The target is the ribonucleotide reductase stimulatory protein from Bacilli.

Target sequence: MLVVYYSLTGNVKEFVSKLKYESLEINSTNPFKRIHRNYVLIAPTYEYEATEPMYEFIECNDIANFKGVIGSGEFNFNEDYIFTAKDISKRYNVPLLADFEKNGSANDVSKIIREIDIIATT

Starting binder, a nanobody numbered sequentially along its chain: QVKLEESGGGLVQAGGSLRLSCAASGRTLSSFVVGWFRQTPGKERELVAAILRTGNMTHYADSVKGRFTISRDNAKSTVYLQMNSLKPEDTAVYYCAALDPTEDFDYWGPGTQVTVSS

The two are predicted to dock like this:
């Protein structure tokens, strides 16, 4: 399973380094990157404008390969916690697999590895 | 198959406006991600604007935000780039591209020159 991620402050990038999966960082200056394999997305939560590269990546790749989204929360939005990942999950009909705050805890790492392993075998 | 043709390029004074059109024949553009790219001599093509399939969401390069608007007219199988407040730095060949994620092919137009004089 490829872990695709977008990182604005470095928190998501640091979290992904703890997972030890093969990963791909979304390049905001080359939004039409094509891959030909199954992936999960780790999405930070920001204003729509700042998160556009994730939508561009999803739209330029086969939706059948998009297996799920993981949310990163960096602000207290109350009922809007991880709203970017929730929007992606609803818009593309993919499971919201997990969430974490900032660069994630050791428990978050263990949980997310289990969730990725489960989706990889289905 | 889809064939793309750009139009609306030309010479314009700084501060002026142009509207580029990308007309499709064959398939409609509603099933594609459609982008406008530009290229100046000695540089790689850069994305200027895109309109996505889902929700007609749009993306703009920082250098054109607030000045350029991408739109889609599905009835005419055409995508537009409205370019306002043009600067000499906007001088380039502008390309329309239609991207099909499931076919692993990109369709490109031949390009149209935009020249902005100071």
């Amino acid at each position: 399973m490829l872990v695709v991620y977008y990182s604005l402050t470095g928190n998501v990038k640091e979290f992904v380094s703890k997972l030890k999966y093969e990963s791909l960082e979304i390049n905001s200056t080359n939004p039409f990157k094509r891959i030909h394999r199954n992936y999960v997305l780790i999405a930070p939560t920001y204003e729509y404008e700042a998160t556009e590269p994730m939508y561009e990546f999803i739209e330029c790749n086969d939706i059948a390969n998009f297996k799920g989204v993981i949310g990163s929360g960096e602000f207290n939005f109350n009922e809007d916690y991880i709203f970017t990942a929730k929007d992606i999950s609803k818009r593309y009909n993919v499971p919201l697999l997990a969430d974490f705050e900032k660069n994630g805890s050791a428990n978050d790492v263990s949980k997310i590895i289990r969730e990725i392993d489960i989706i990889a075998t289905t | 198959q889809v064939k793309l043709e750009e139009s609306g390029g030309g010479l314009v004074q700084a501060g002026g406006s142009l509207r580029l059109s990308c007309a499709a024949s064959g398939r409609t553009l509603s099933s594609f991600v459609v982008g406008w790219f530009r290229q100046t001599p000695g540089k790689e093509r850069e994305l200027v604007a895109a309109i996505l399939r889902t929700g007609n969401m749009t993306h703009y390069a920082d250098s054109v935000k607030g000045r350029f608007t991408i739109s889609r007219d599905n009835a005419k199988s055409t995508v537009y780039l409205q370019m306002n407040s043009l600067k000499p730095e906007d001088t380039a060949v502008y390309y329309c591209a239609a991207l099909d994620p499931t076919e692993d092919f990109d369709y490109w137009g031949p390009g149209t020159q935009v020249t902005v004089s100071s």

Nothing here is measured in an assay: all structures and effects on binding are model predictions.

## Variant 1: positions 57 and 105

The binder takes p.Met57Ile in CDR2 and p.Phe105Tyr in CDR3, and computed binding goes down. The model places neither this variant nor the starting binder reliably on the target, so contacts cannot explain the drop. The starting binder remains the working design.

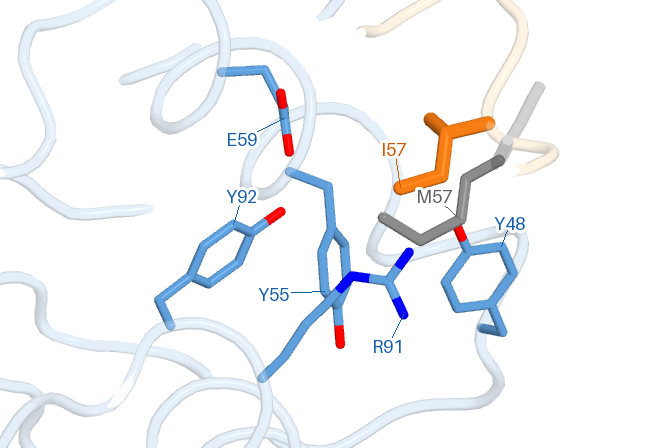
The p.Met57Ile swap with target Tyr48, Tyr55 and Glu59, showing the old side chain in gray, the new in orange and target residues in blue. Only one of the repeated predictions is pictured each time, with dashes for its possible hydrogen bonds; only those that persist from model to model count as bonds in the text.

## Variant 2: positions 58 and 104

With p.Thr58Lys in CDR2 and p.Asp104Ile in CDR3, the predicted effect is about neutral. The swaps add a positive charge and remove a negative one, but the binding pose stays uncertain. Neither is kept.

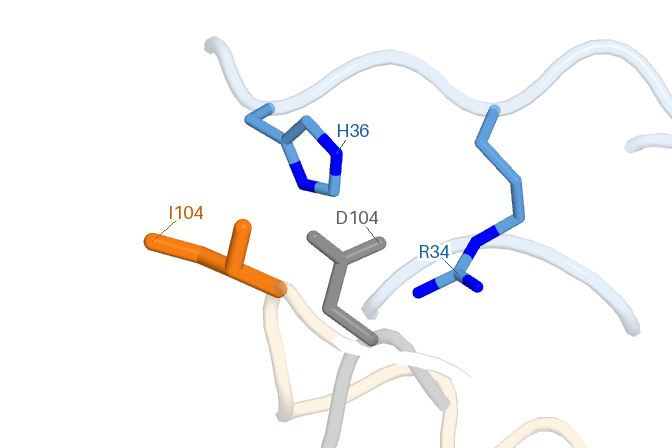
The p.Asp104Ile swap with target Arg34 and His36.

## Variant 3: positions 58 and 101

Pairing p.Thr58Arg in CDR2 with p.Pro101Leu in CDR3 is inferior by the score. Losing proline may loosen the loop, though there is still no dependable pose to check this against. The working design is unchanged.

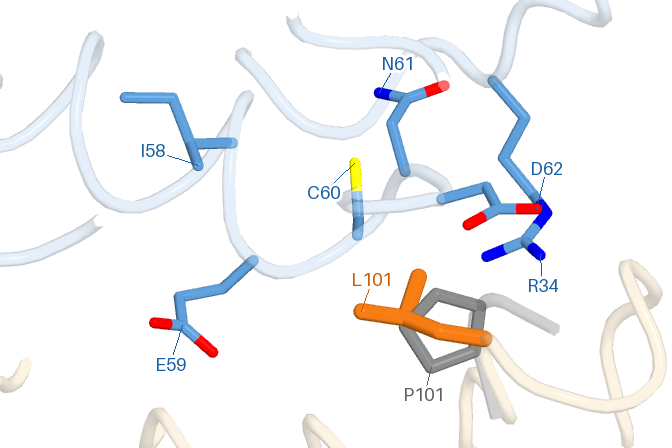
The p.Pro101Leu swap with target Arg34, Cys60 and Asn61.

## Variant 4: positions 52 and 55

The CDR2 swaps p.Leu52Met and p.Gly55Thr are predicted to stabilize the complex, and a credible pose emerges. Binder Met52 lies against target Phe32, Glu56 and Glu59, while binder Thr55 grazes target Glu59, Arg91 and Tyr92.

Flexible methionine may fit along the aromatic ring and the glutamates' nonpolar stems, and threonine offers a side chain where glycine has none. Their shares cannot be separated. Both enter the working design.

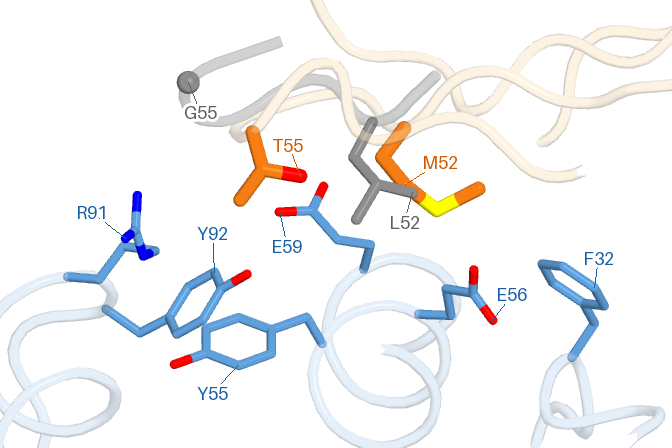
The p.Leu52Met and p.Gly55Thr swaps with target Phe32, Glu56, Glu59 and Arg91.

## Variant 5: positions 33 and 59

Computed binding falls with p.Val33Asn in CDR1 and p.His59Trp in CDR2, and the pose becomes uncertain. In the working design, binder Val33 rests against target Glu59 and Cys60, and binder His59 against target Phe32 and Glu56. Asparagine may be too polar for the first spot, or tryptophan too large for the second. Both are dropped.

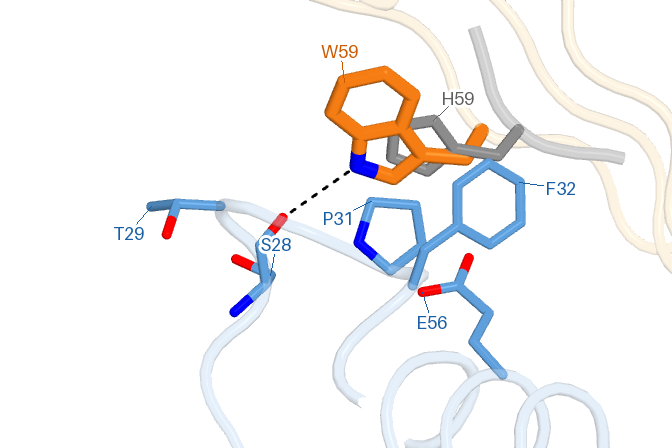
The p.His59Trp swap with target Pro31, Phe32 and Glu56.

## Variant 6: positions 58 and 99

Together, p.Thr58Leu in CDR2 and p.Leu99Gln in CDR3 are predicted to destabilize the complex severely. The model no longer finds a reliable placement. Binder Thr58 only brushes target Glu56, whereas binder Leu99 sits against target Arg34 and Cys60, so losing that hydrophobic contact is the likelier cause. Neither swap is kept.

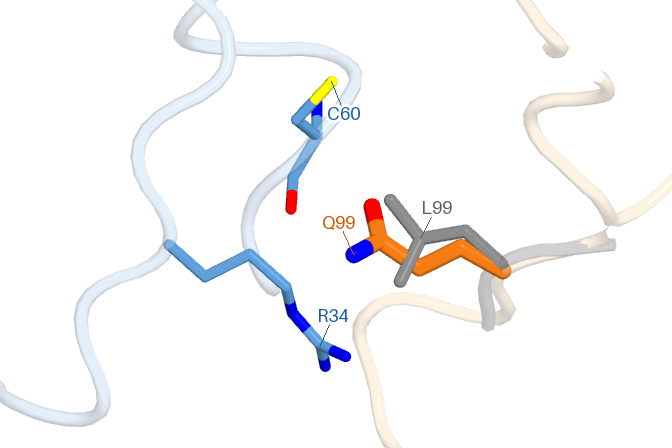
The p.Leu99Gln swap with target Arg34 and Cys60.

## Variant 7: positions 52 and 104

The predicted effect of p.Met52Lys in CDR2 with p.Asp104Tyr in CDR3 is strongly negative, and the pose is again in doubt. Lysine might seem to suit target Glu56 and Glu59, but binder Met52 makes nonpolar contact with them and with target Phe32, and burying a charge there could be costly. Binder Asp104 only skims target Arg34 and His36. The working design stands.

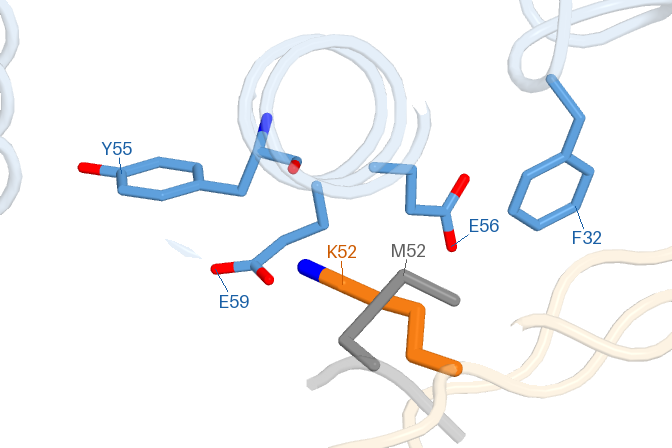
The p.Met52Lys swap with target Phe32, Glu56 and Glu59.

## Variant 8: positions 54 and 101

Combining p.Thr54Ser in CDR2 and p.Pro101Ala in CDR3 lowers computed binding. Binder Ser54 preserves the hydrogen bonds to target Glu59, and binder Ala101 still meets target Cys60 and Asn61.

Elsewhere, binder Arg53 gains a salt bridge to target Glu59 and binder Thr55 settles against target Arg91, but binder Leu99 leaves target Arg34 and Cys60. That loss may outweigh the gains. Both swaps are discarded.

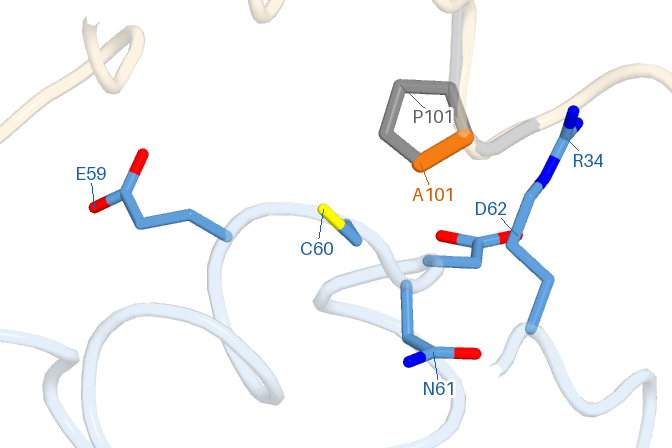
The p.Pro101Ala swap with target Cys60, Asn61 and Asp62.

## Variant 9: positions 33 and 53

A variant carrying p.Val33Phe in CDR1 and p.Arg53Tyr in CDR2 is far inferior by the score and has no trustworthy pose. In the working design, binder Arg53 hydrogen-bonds to the backbone of target Glu59 and Asn61, and binder Val33 fits against target Glu59 and Cys60. Phenylalanine may overfill valine's space, though either swap could be responsible. Neither is retained.

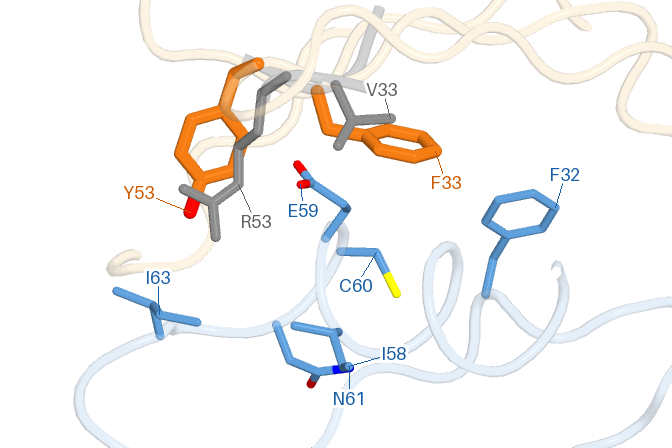
The p.Arg53Tyr and p.Val33Phe swaps with target Glu59, Cys60 and Asn61.

## Variant 10: positions 57 and 106

With p.Met57Lys in CDR2 and p.Asp106Trp in CDR3, the predicted effect is negative. Binder Met57 lies across target Tyr48, Glu52 and Tyr55, and binder Asp106 forms a salt bridge with target Arg34. Neither replacement holds a lasting contact, and binder Arg53 loses its bond to target Asn61.

New contacts from binder Thr55 to target Arg91 and from binder Pro101 to target Arg34 apparently do not compensate. The working design stays.

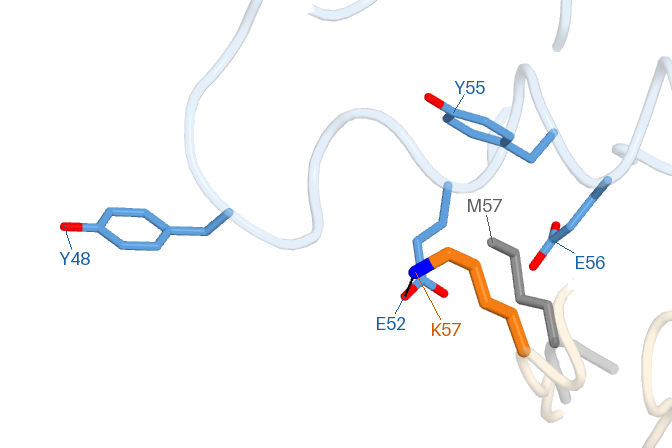
The p.Met57Lys swap with target Tyr48, Glu52 and Tyr55.

## Variant 11: positions 55 and 104

The swaps p.Thr55Ser in CDR2 and p.Asp104Gly in CDR3 are predicted to destabilize the complex, and the pose becomes unreliable. Both original residues touch the target only lightly, so contacts explain little. Threonine's methyl group may matter, or glycine may make CDR3 too mobile. Both are set aside.

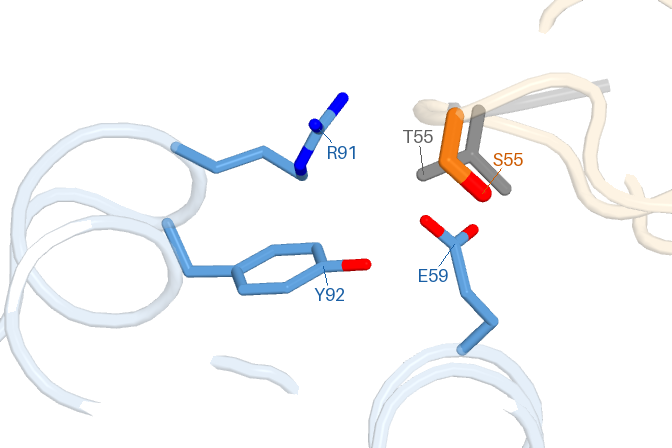
The p.Thr55Ser swap with target Glu59, Arg91 and Tyr92.

## Variant 12: positions 54 and 57

Computed binding goes up sharply with p.Thr54Ile and p.Met57Ile, both in CDR2. Binder Ile54 gives up threonine's side-chain hydrogen bond to target Glu59, keeps the backbone one, and nestles against target Glu59 and Tyr92. Binder Ile57 holds target Tyr48, Glu52 and Tyr55 and adds Glu56.

Binder Thr55 now hydrogen-bonds to target Glu59 and presses against it and Arg91, while binder Val33 loses target Glu59 and binder Met52 loses target Phe32. Branched hydrophobic side chains seem to suit this helical surface, with Thr55 taking over the polar role. Ile57 also appears in the inferior variant 1, so its value may depend on context. Both swaps join the working design.

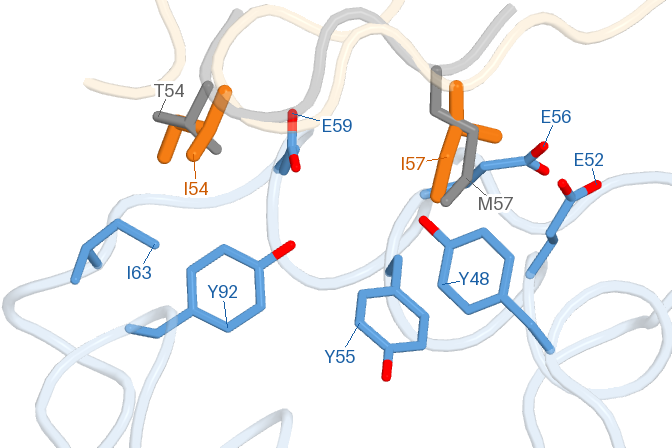
The p.Met57Ile and p.Thr54Ile swaps with target Tyr48, Tyr55, Glu59 and Tyr92.

## Variant 13: positions 101 and 104

In CDR3, p.Pro101Gly and p.Asp104His have a strongly negative predicted effect. Binder Gly101 trades proline's fit against target Cys60 and Asn61 for a backbone hydrogen bond with target Asp62. Binder His104 keeps a hydrogen bond to target His36 and also leans on it, and binder Val33 regains target Glu59.

Proline's packing and rigidity may be worth more than these additions. Neither swap is kept.

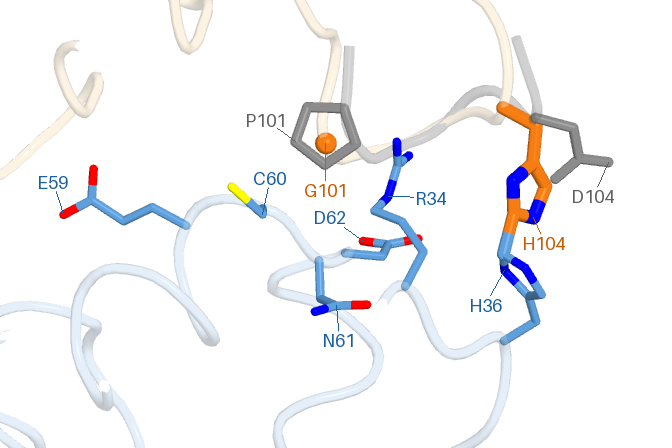
The p.Pro101Gly and p.Asp104His swaps with target His36, Cys60, Asn61 and Asp62.

## Variant 14: positions 54 and 101

Introducing p.Ile54Phe in CDR2 and p.Pro101Tyr in CDR3 is inferior by the score. Both rings keep the old contacts and reach further, binder Phe54 to target Ile63 and binder Tyr101 to target Asp62. However, binder His59 loses target Glu56, and binder Arg53 loses its bond to the backbone of target Glu59. The extra bulk may displace neighboring residues. The working design is unchanged.

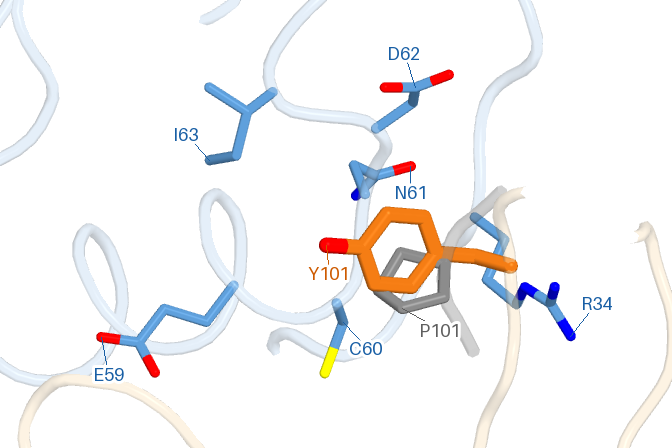
The p.Pro101Tyr swap with target Cys60, Asn61 and Asp62.

## Variant 15: positions 53 and 105

The pair p.Arg53Tyr in CDR2 and p.Phe105Lys in CDR3 is predicted to stabilize the complex. Binder Tyr53 keeps its own backbone's hydrogen bond to target Glu59 and lays its ring against that residue, replacing arginine's bond to the target backbone. Binder Val33 regains target Glu59.

Binder position 105 has no consistent target contact before or after, so tyrosine is the more visible explanation, though it is not isolated. This also casts suspicion on p.Val33Phe in variant 9, albeit in a different background. Both swaps are carried forward.

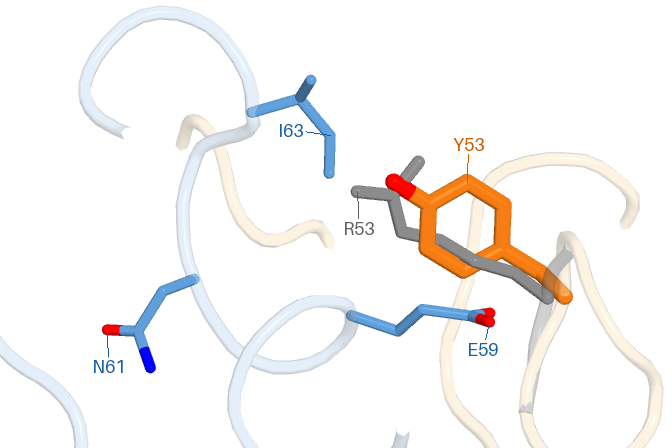
The p.Arg53Tyr swap with target Glu59, Asn61 and Ile63.

## Variant 16: positions 54 and 55

With p.Ile54Thr and p.Thr55Gly in CDR2, computed binding drops steeply. Binder Thr54 recovers a side-chain hydrogen bond to target Glu59 but lacks isoleucine's reach to target Ile63 and Tyr92. Binder Gly55 loses threonine's hold on target Glu59 and Arg91.

Binder Ile57 also slips off target Glu52 and Glu56, and binder Val33 off target Glu59, although binder Asp104 gains a bond to target His36. The CDR2 residues appear to support one another. The working design keeps Ile54 and Thr55.

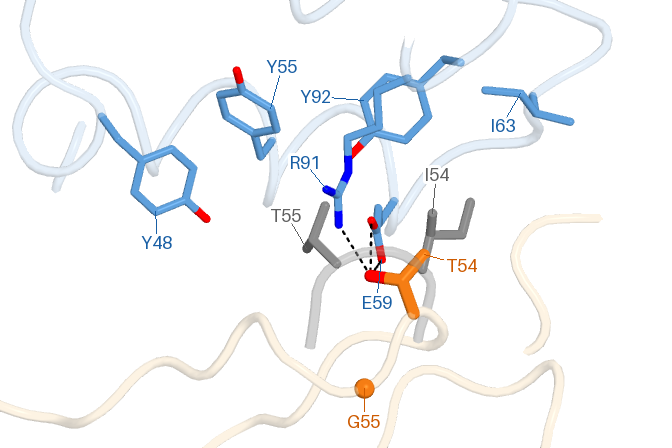
The p.Ile54Thr and p.Thr55Gly swaps with target Glu59, Ile63, Arg91 and Tyr92.

## Variant 17: positions 54 and 101

The predicted effect of p.Ile54Arg in CDR2 and p.Pro101Asn in CDR3 is negative. Binder Arg54 adds a hydrogen bond to the backbone of target Arg91 but loses target Ile63. Binder Asn101 retains only target Asn61, letting go of Arg34 and Cys60.

Binder Met52 and Thr55 gain target Cys60 and Tyr55 respectively, but binder Leu99 loses target Cys60, and hydrogen bonds vanish from binder His59 to target Glu56 and from binder Glu103 to target Arg34. A loosened CDR3 may account for the decline. Neither swap is kept.

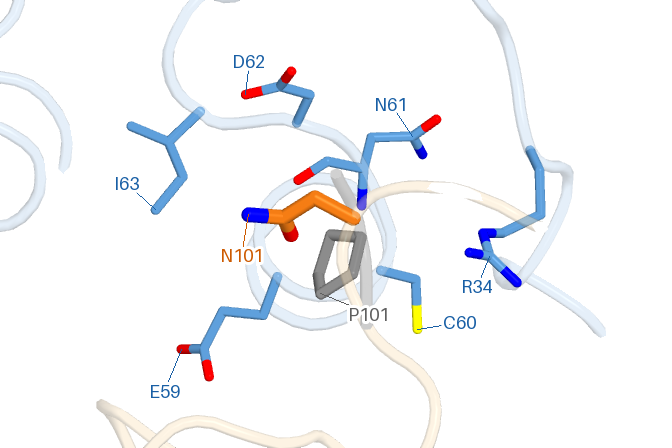
The p.Pro101Asn swap with target Arg34, Cys60 and Asn61.

## What the predictions favor

The best design overall is variant 15, which carries p.Leu52Met, p.Arg53Tyr, p.Thr54Ile, p.Gly55Thr, p.Met57Ile and p.Phe105Lys. It is far superior to the starting binder by the score, and its interface is modelled with confidence.

Final sequence: QVKLEESGGGLVQAGGSLRLSCAASGRTLSSFVVGWFRQTPGKERELVAAIMYITNITHYADSVKGRFTISRDNAKSTVYLQMNSLKPEDTAVYYCAALDPTEDKDYWGPGTQVTVSS

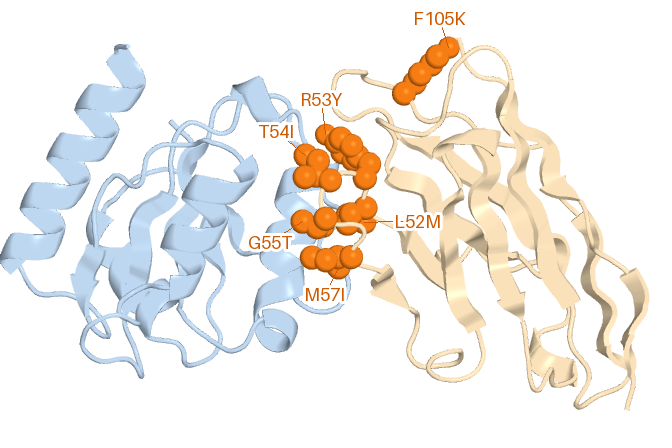
The final complex, with the target in pale blue, the binder in pale orange and side chains that differ from the start as orange spheres.

The predictions favor a CDR2 wrapped around target Glu59, with backbone hydrogen bonds from binder positions 53 to 55 and a side-chain bond from Thr55. Around these they favor uncharged packing: methionine at 52, tyrosine at 53, isoleucine at 54 toward target Ile63 and Tyr92, and isoleucine at 57 across target Tyr48 and Tyr55. Binder Val33 covers target Cys60, while binder His59 and framework Leu47 and Ala50 meet target Phe32.

In CDR3, the favored residues are hydrophobic Leu99 and rigid Pro101 near target Cys60, with acidic Asp106 opposite target Arg34.

Because swaps come in pairs, individual preferences remain inferences. The predictions argue against positive charges at binder positions 52, 54 and 57 despite the nearby glutamates, large rings at 33, 54 and 59, polar residues at 33 and 99, shrinking Thr55, and replacing Pro101.